# Substitutions in a nanobody directed at a restriction endonuclease

The starting design is a 118-residue nanobody modelled against a helix and neighbouring loops of a restriction endonuclease from Candidatus Tokpelaia sp. All structures and binding changes here are computed rather than measured.

Target sequence: MPAALDIAHNNILPWCASAGFAFGLSCFFTKRRKMAKIPDLTIMKSNHGKSFAFPDIIETIYDRKVIKFSNPSLLLQLKSAANNTISIINSLPGWTGRVNEFGNYVEIKFAEECLKLGLKYTSPKTTKGGIRATGYPDGFIDDAYPCYVEIKTYADGSENSSFRSFYFSPSASPKITQDASHLLVGFATTKTARLVSGKAHFTDMFLKQVKLKLEFQQNNKHIYNPAQLLQGQL

Starting design: EVQLVESGGGLVQPGGSLRLSCTASGMTGSILGMGWYRQAPGNQRELAATILSDGDAYYADSVKGRFTISRDKNTVYLQMNSLKPEDTAVYYCHLFLLLGGRVLELYWGQGTQVTVSS

Computed backbone of the complex, before any changes:
């Protein structure tokens, strides 16, 4: 990105330096760290809707390689864990929680079935060593063949739909901290919060196209606070 | 801070018995499972036995019928009977936790040597 895009919208300006001798540096640093530049938004806009291969995204953003999955023994174990997950969930009393929480329940049962098979399925650590439940990926197989695992539930029959099913938001403290294989395990769901027998789909995450969609968001404490408006309240 | 305190290993003759124990402390979440993996020299660490929070126990085929796992609160026990030279390994206690925010973590003990020889 060209350095010239910085100049016109940087507000670290001579005003702070010329306004007062006692506080110029503090004003300088505070203002610069809080503001994004308009040319950065233009560059972001030009990339909205473009697609990139998943391995290229991971290597570019996190400097980590996505390794082609090539461990047939591990795959058979993961398929057994997935089939056992379907059996266990379908043998229990029906799910009574919120629909959006069913996927979390499926992941917990999958992790338990992995443990029964001796697989070390855990939540991945971030680059800072912490653990975060949200974001990509959900899990990590911590052994000689490192593998990130994403668990998804999808409505049976929607395999070919254009409905958005996979997305991730890059983080300053990402959960991708090493070169590894990346698998997605998709469980087909029924309308009654069960899993369809024999329908655990395994994807090696060598996706040709992952679409970039930019989102801006803000919470209520900013939207409804007059102090957060650039002009007066109505 | 999660801590696992292991005990009960040692040297025993073939056909003998040992009892391992492991006590977990310092957790802030729910125990999903506790048990042991084992690692013989030059081998990968493998499951020996585990017990889930619902009380269900699972065993490697090589130890079924000889090993019995049980849990009392935060302490898990492995009764190992009819020991064979093939059972010689370092036995690592494991603790599988569900932390707040749906975080899944696996913790390991420092390992307890079990040696079965004449």
């Amino acid at each position: 990105m060209p350095a010239a895009l910085d100049i016109a919208h940087n507000n670290i300006l001579p005003w702070c330096a010329s306004a007062g001798f006692a506080f110029g540096l503090s004003c300088f640093f505070t203002k610069r760290r809080k503001m994004a530049k308009i040319p950065d938004l233009t560059i972001m806009k030009s990339n909205h809707g473009k697609s990139f291969a998943f391995p290229d995204i991971i290597e570019t953003i996190y400097d980590r390689k996505v390794i082609k999955f090539s461990n047939p023994s591990l795959l058979l174990q993961l398929k057994s864990a997935a089939n056992n997950t379907i059996s266990i969930i379908n043998s229990l009393p029906g799910w009574t929680g919120r629909v959006n929480e069913f996927g979390n329940y499926v992941e917990i049962k999958f992790a338990e079935e992995c443990l029964k098979l001796g697989l070390k399925y855990t939540s991945p650590k971030t680059t800072k060593g912490g653990i975060r439940a949200t974001g990509y990926p959900d899990g990590f197989i911590d052994d000689a063949y490192p593998c990130y695992v994403e668990i998804k539930t999808y409505a049976d029959g929607s395999e070919n739909s254009s409905f958005r099913s996979f997305y991730f938001s890059p983080s300053a403290s990402p959960k991708i901290t090493q070169d590894a294989s990346h698998l997605l395990v998709g469980f087909a769901t029924t309308k009654t919060a069960r899993l369809v027998s024999g329908k655990a789909h395994f994807t090696d995450m060598f996706l040709k196209q992952v679409k970039l969609k930019l989102e801006f968001q803000q919470n209520n404490k900013h939207i409804y606070n007059p102090a957060q408006l650039l002009q007066g309240q109505l | 801070e999660v801590q696992l305190v292991e005990s009960g290993g040692g040297l025993v003759q073939p056909g003998g018995s040992l009892r391992l124990s492991c006590t977990a402390s310092g957790m802030t979440g729910s125990i999903l499972g506790m048990g042991w993996y084992r690692q013989a020299p030059g081998n990968q660490r493998e499951l020996a036995a585990t017990i889930l929070s619902d009380g269900d126990a699972y065993y490697a085929d090589s130890v079924k019928g000889r090993f019995t796992i049980s849990r009392d609160k935060n302490t898990v026990y492995l009764q190992m009977n009819s020991l064979k030279p093939e059972d010689t390994a370092v036995y690592y206690c494991h603790l599988f936790l569900l932390l707040g925010g749906r975080v899944l973590e696996l913790y390991w003990g420092q390992g307890t040597q079990v040696t079965v020889s004449s």

Numbering is sequential along each chain, not by an antibody scheme. The binder's third complementarity-determining region (CDR3) lays Phe96 and Leu98 on the helix, while its Leu104 pairs backbone to backbone with target Ser123. From CDR2, Leu52 and Tyr58 meet target Lys116. Framework Tyr37 and Trp108 rest on target Gly118 and Lys120, respectively. Each step alters the parent, meaning the best design so far.

Step 1. The binder bearing leucine 52 to phenylalanine, phenylalanine 96 to glycine and arginine 102 to tyrosine is predicted to fall far short of the parent. In the parent, Phe96 covers target Ala111 and Leu115, and Arg102 in CDR3 hydrogen-bonds to target Asn104. The variant cannot be placed reliably. Losing the Phe96 ring may matter, but the three effects are inseparable.

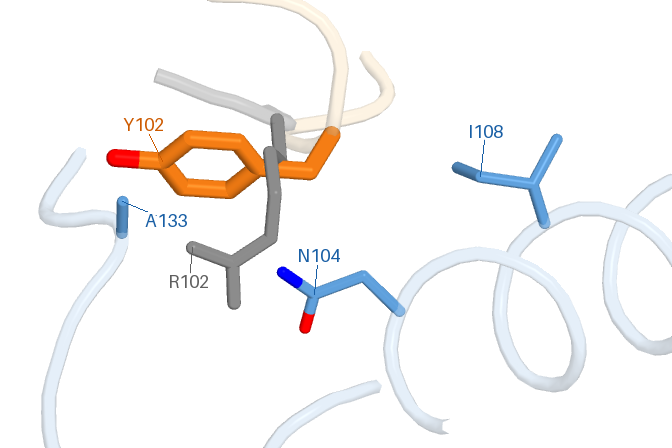
Arginine 102 to tyrosine, with the old side chain gray, the new one orange, and target Asn104, Ile108 and Ala133 blue. Here and below, any dashes link polar atoms that lie close in one sampled model; the description keeps to bonds found in a majority of the models.

Step 2. The leucine 98 to phenylalanine variant should bind much less tightly than the parent. Leu98 sits against target Ile108, and no dependable arrangement emerges with phenylalanine. The larger, rigid ring may fit this hydrophobic spot poorly.

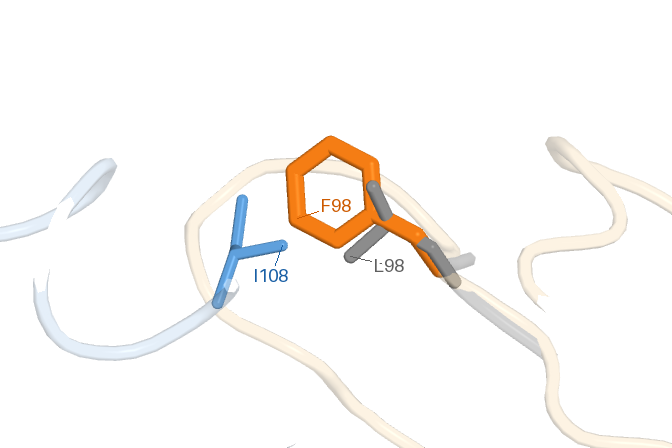
Leucine 98 to phenylalanine beside target Ile108.

Step 3. Modelling suggests that leucine 32 to proline greatly loosens binding relative to the parent. Leu32, in CDR1, only grazes target Ile108 and Glu112, so its contacts do not explain why the complex becomes uncertain. Proline may distort the loop.

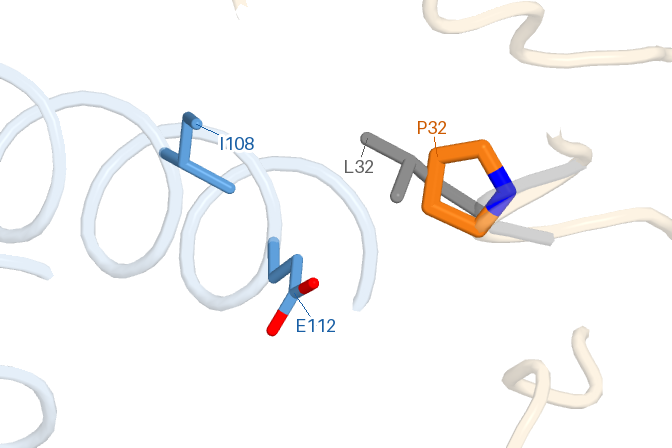
Leucine 32 to proline, overlaid on the parent's pose, near target Ile108 and Glu112.

Step 4. For leucine 32 to aspartate, arginine 102 to isoleucine and leucine 106 to tyrosine, the calculation suggests much poorer binding. The parent's Leu106, in CDR3, lies against target Lys120. Isoleucine cannot make arginine's side-chain hydrogen bond, and aspartate could repel target Glu112, but without a trustworthy structure the cause stays open.

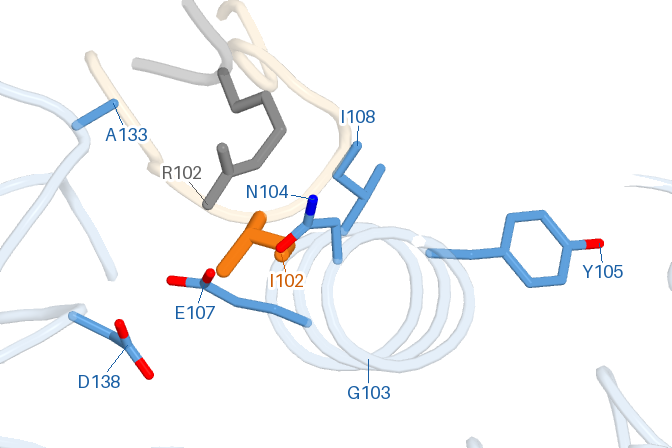
Arginine 102 to isoleucine, overlaid on the parent's pose, among target residues including Asn104, Glu107 and Ala133.

Step 5. With arginine 102 to lysine, the predicted binding outlook is better than the parent's. Lysine keeps the positive charge and the packing against target Ala133, but loses the hydrogen bond and packing with target Asn104. The contacts do not explain the gain. Lys102 is carried forward.

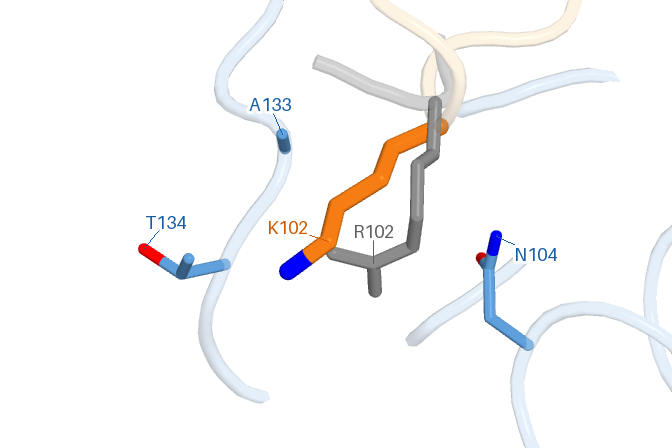
Arginine 102 to lysine with target Asn104, Ala133 and Thr134.

Step 6. Leucine 32 to valine, leucine 104 to tyrosine and leucine 106 to proline give a much worse predicted binder. The parent's Leu104 nestles against target Ala111, Tyr121 and Thr122, whereas the variant's placement is unresolved. A bulky tyrosine or a nearby proline could disturb the backbone pairing with target Ser123.

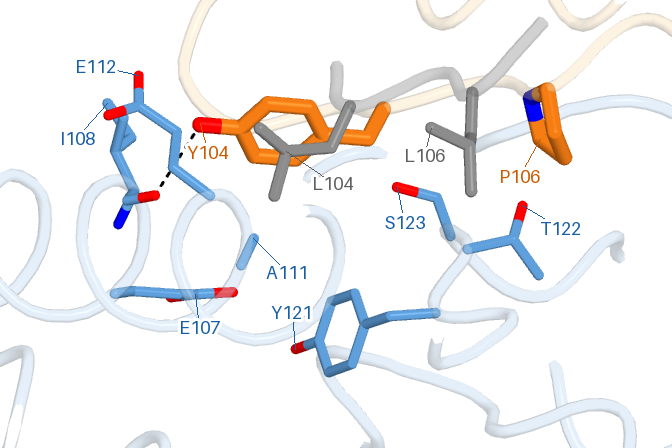
Leucine 104 to tyrosine and leucine 106 to proline, with target residues including Ala111, Tyr121 and Ser123.

Step 7. The binder bearing leucine 104 to alanine is expected to underperform the parent by a wide margin. Alanine could in principle make the same backbone bonds to target Ser123, yet no convincing complex results. Leucine's packing against target Ala111, Tyr121 and Thr122 probably helps hold this segment in place.

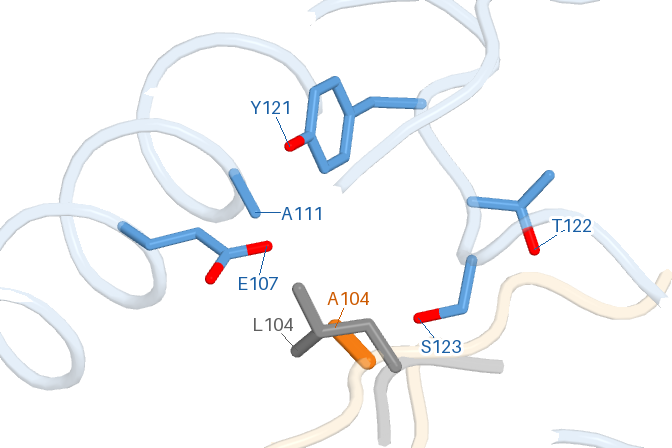
Leucine 104 to alanine with target Glu107, Ala111, Tyr121, Thr122 and Ser123.

Step 8. The leucine 32 to glutamine variant should bind far more weakly than the parent. Its position on the target is uncertain, which leucine's faint contact with target Ile108 and Glu112 again cannot explain. Leu32 may instead support the shape of the binding loops.

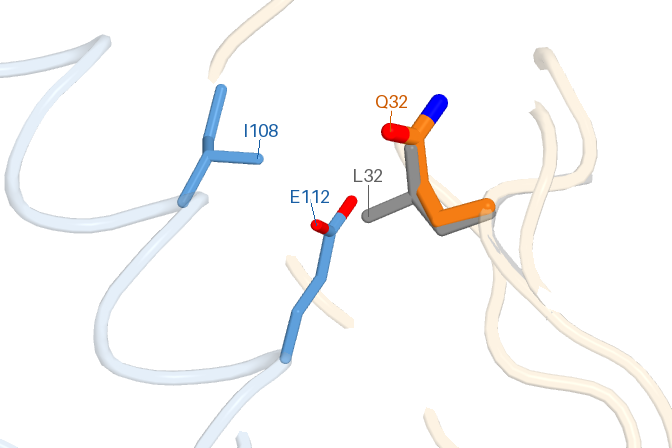
Leucine 32 to glutamine near target Ile108 and Glu112.

Step 9. Modelling suggests that leucine 32 to isoleucine, phenylalanine 96 to arginine and lysine 102 to arginine together weaken binding sharply. No reliable complex is found. Arg96 would bring charge to hydrophobic target Ala111 and Leu115, although the variant also alters Leu32 and reverses step 5.

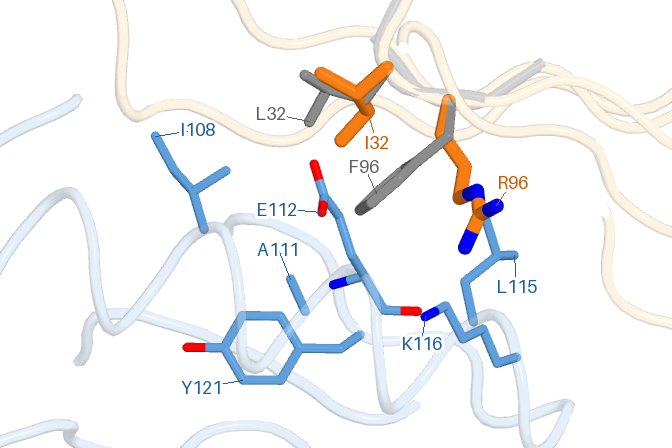
Phenylalanine 96 to arginine and leucine 32 to isoleucine, overlaid on the parent's pose, with target residues including Ala111, Glu112 and Leu115.

Step 10. For leucine 52 to phenylalanine, phenylalanine 96 to histidine and leucine 104 to methionine, the calculation points to much poorer binding. The replaced residues all pack against the target helix, and the variant has no well-defined placement. Polar histidine may suit target Ala111 and Leu115 poorly, but its effect is not isolated.

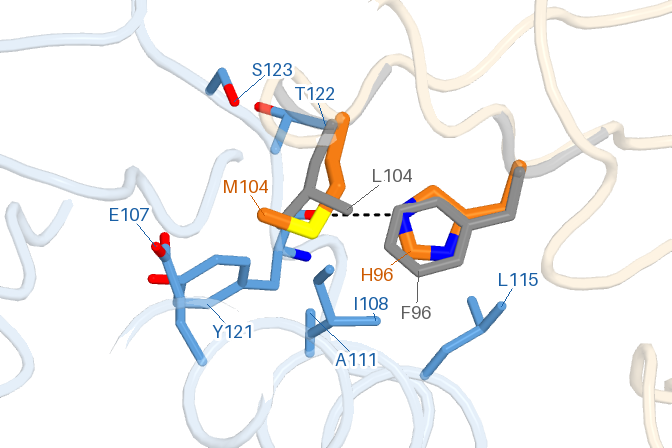
Leucine 104 to methionine and phenylalanine 96 to histidine, with target residues including Ala111, Leu115 and Tyr121.

Step 11. With leucine 52 to phenylalanine, phenylalanine 96 to tryptophan and leucine 104 to phenylalanine, the predicted outlook is worse than the parent's. These positions keep their contacts, while Phe52 and Trp96 add target Glu112 and Phe104 adds target Glu107 and Ile108. Binder Tyr58 shifts its hydrogen bond to the backbone of target Lys116. The broader contact does not pay, perhaps because the rings crowd the helix or shield its acidic groups from water.

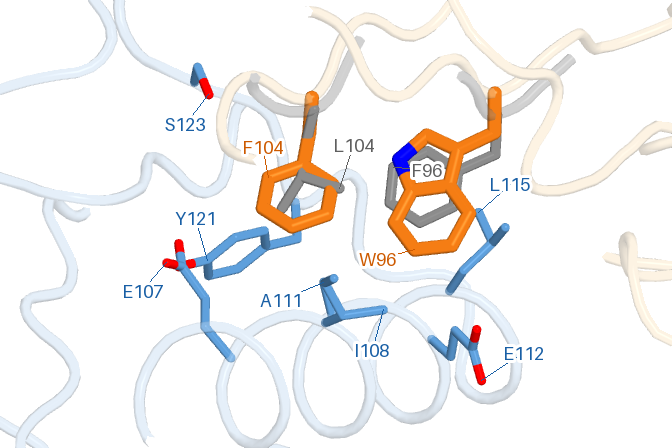
Leucine 104 to phenylalanine and phenylalanine 96 to tryptophan, with target residues including Glu107, Ile108, Glu112 and Leu115.

Step 12. Leucine 104 to threonine gives a worse predicted binder. Threonine retains the backbone pairing and adds hydrogen bonds to target Ser123, but loses the packing against target Ala111, Tyr121 and Thr122. Binder Lys102 and Leu106 also gain contacts. These additions apparently cannot replace leucine's hydrophobic fit.

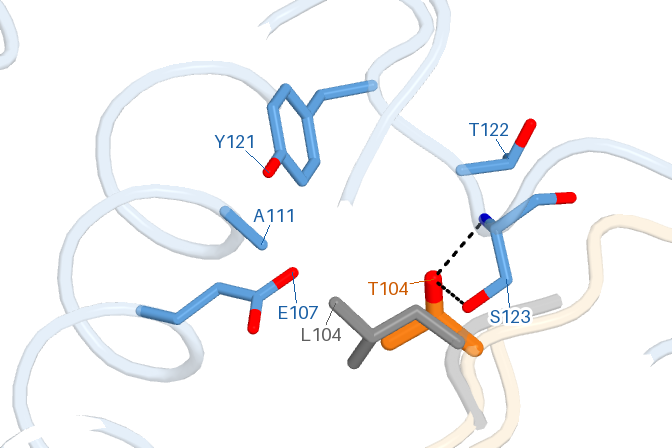
Leucine 104 to threonine with target Glu107, Ala111, Tyr121, Thr122 and Ser123.

Step 13. The binder bearing threonine 50 to isoleucine is predicted to underperform the parent. Thr50, in CDR2, only brushes target Leu115, whereas isoleucine packs against it, and binder Leu106 gains contact with target Thr122. The contacts do not account for the decline.

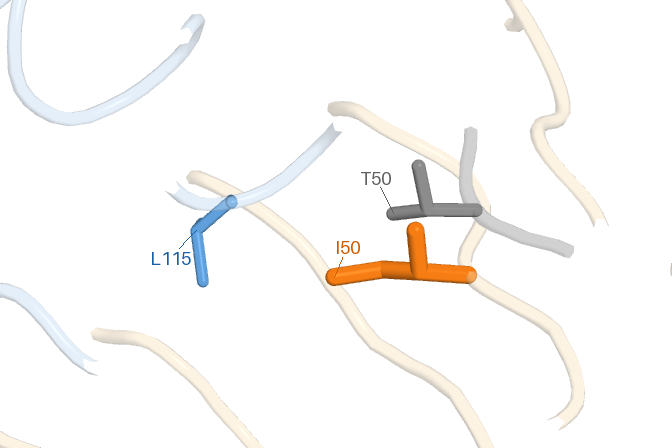
Threonine 50 to isoleucine beside target Leu115.

Step 14. The leucine 52 to methionine variant should bind much more tightly than the parent. Leucine packs only against target Lys116, while methionine also reaches target Glu112 and Leu115. Binder Phe96 gains contact with target Tyr121. The flexible, unbranched side chain probably follows the helix surface more closely. Met52 joins Lys102 in the parent.

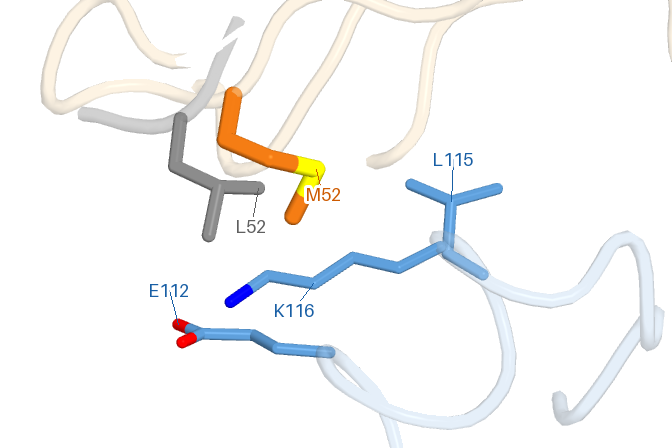
Leucine 52 to methionine with target Glu112, Leu115 and Lys116.

Step 15. The modelled complex suggests that isoleucine 31 to leucine, valine 103 to threonine and leucine 106 to asparagine together tighten binding. Asn106 trades packing against target Lys120 for a hydrogen bond to the backbone of target Tyr121. Thr103, in CDR3, keeps target Ile131 but loses Ala133, and CDR1 position 31 makes no lasting contact before or after. Binder Leu32, Tyr37 and Leu104 gain packing against target Glu112, Leu115 and Glu107, respectively, while Leu104 stops packing against target Thr122. No single substitution can be credited, and all three are carried forward.

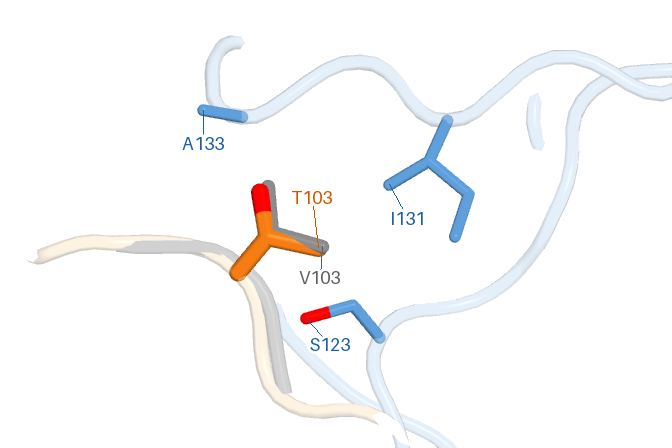
Valine 103 to threonine with target Ser123, Ile131 and Ala133.

Step 16. For leucine 32 to tyrosine, the calculation suggests far poorer binding. The parent's Leu32 now rests on target Glu112, and the variant cannot be positioned with confidence. Taken with proline and glutamine, this implies that leucine's particular shape and hydrophobicity matter here.

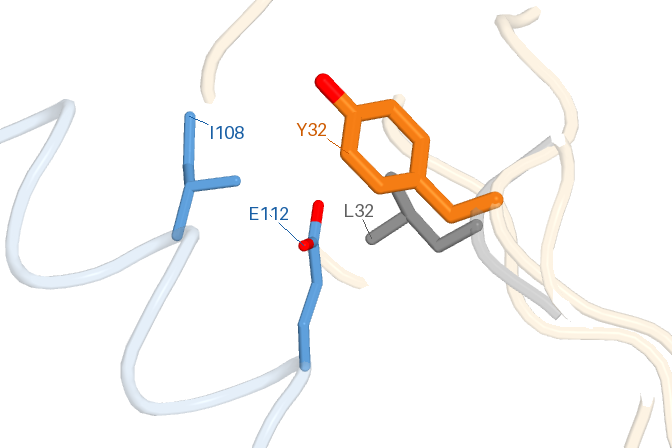
Leucine 32 to tyrosine near target Ile108 and Glu112.

Step 17. With asparagine 106 to glycine, the predicted outlook is about neutral. Glycine loses the hydrogen bond to target Tyr121 and only skims target Thr122. Binder Tyr37 leaves target Leu115, and binder Leu104 exchanges a hydrogen bond to target Thr122 for packing. A new salt bridge from binder Glu105 to target Lys125 may offset the losses. The parent keeps Asn106.

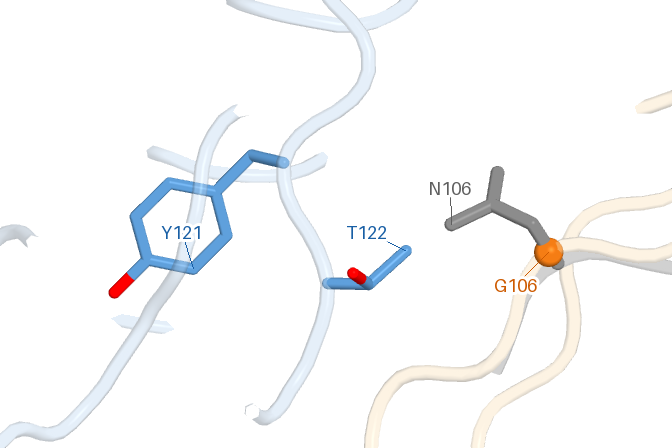
Asparagine 106 to glycine with target Tyr121 and Thr122.

The best design overall comes from step 15 and carries Leu31, Met52, Lys102, Thr103 and Asn106. Its interface is confidently modelled, and it is predicted to bind far better than the start.

Final design: EVQLVESGGGLVQPGGSLRLSCTASGMTGSLLGMGWYRQAPGNQRELAATIMSDGDAYYADSVKGRFTISRDKNTVYLQMNSLKPEDTAVYYCHLFLLLGGKTLENYWGQGTQVTVSS

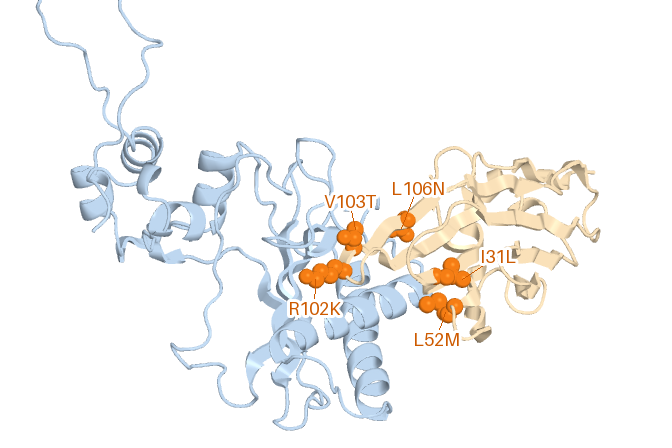
The final complex, with the target pale blue, the binder pale orange and side chains that differ from the start as orange spheres.

The predictions favor a binder that meets the target helix with well-fitted hydrophobic side chains: flexible Met52 across target Glu112, Leu115 and Lys116, aromatic Phe96 on target Ala111, Leu115 and Tyr121, and aliphatic Leu98 on target Ile108. Binder Leu104 combines such packing with backbone pairing to target Ser123, and Leu32 is best retained despite its modest contact. Lysine is preferred to arginine at binder position 102, and threonine to isoleucine at 50, while 106 accepts asparagine or glycine. The predictions disfavor an aromatic ring at 32 or 98, a small or polar residue at 104, and enlarging 52, 96 and 104 together, even when that adds contacts.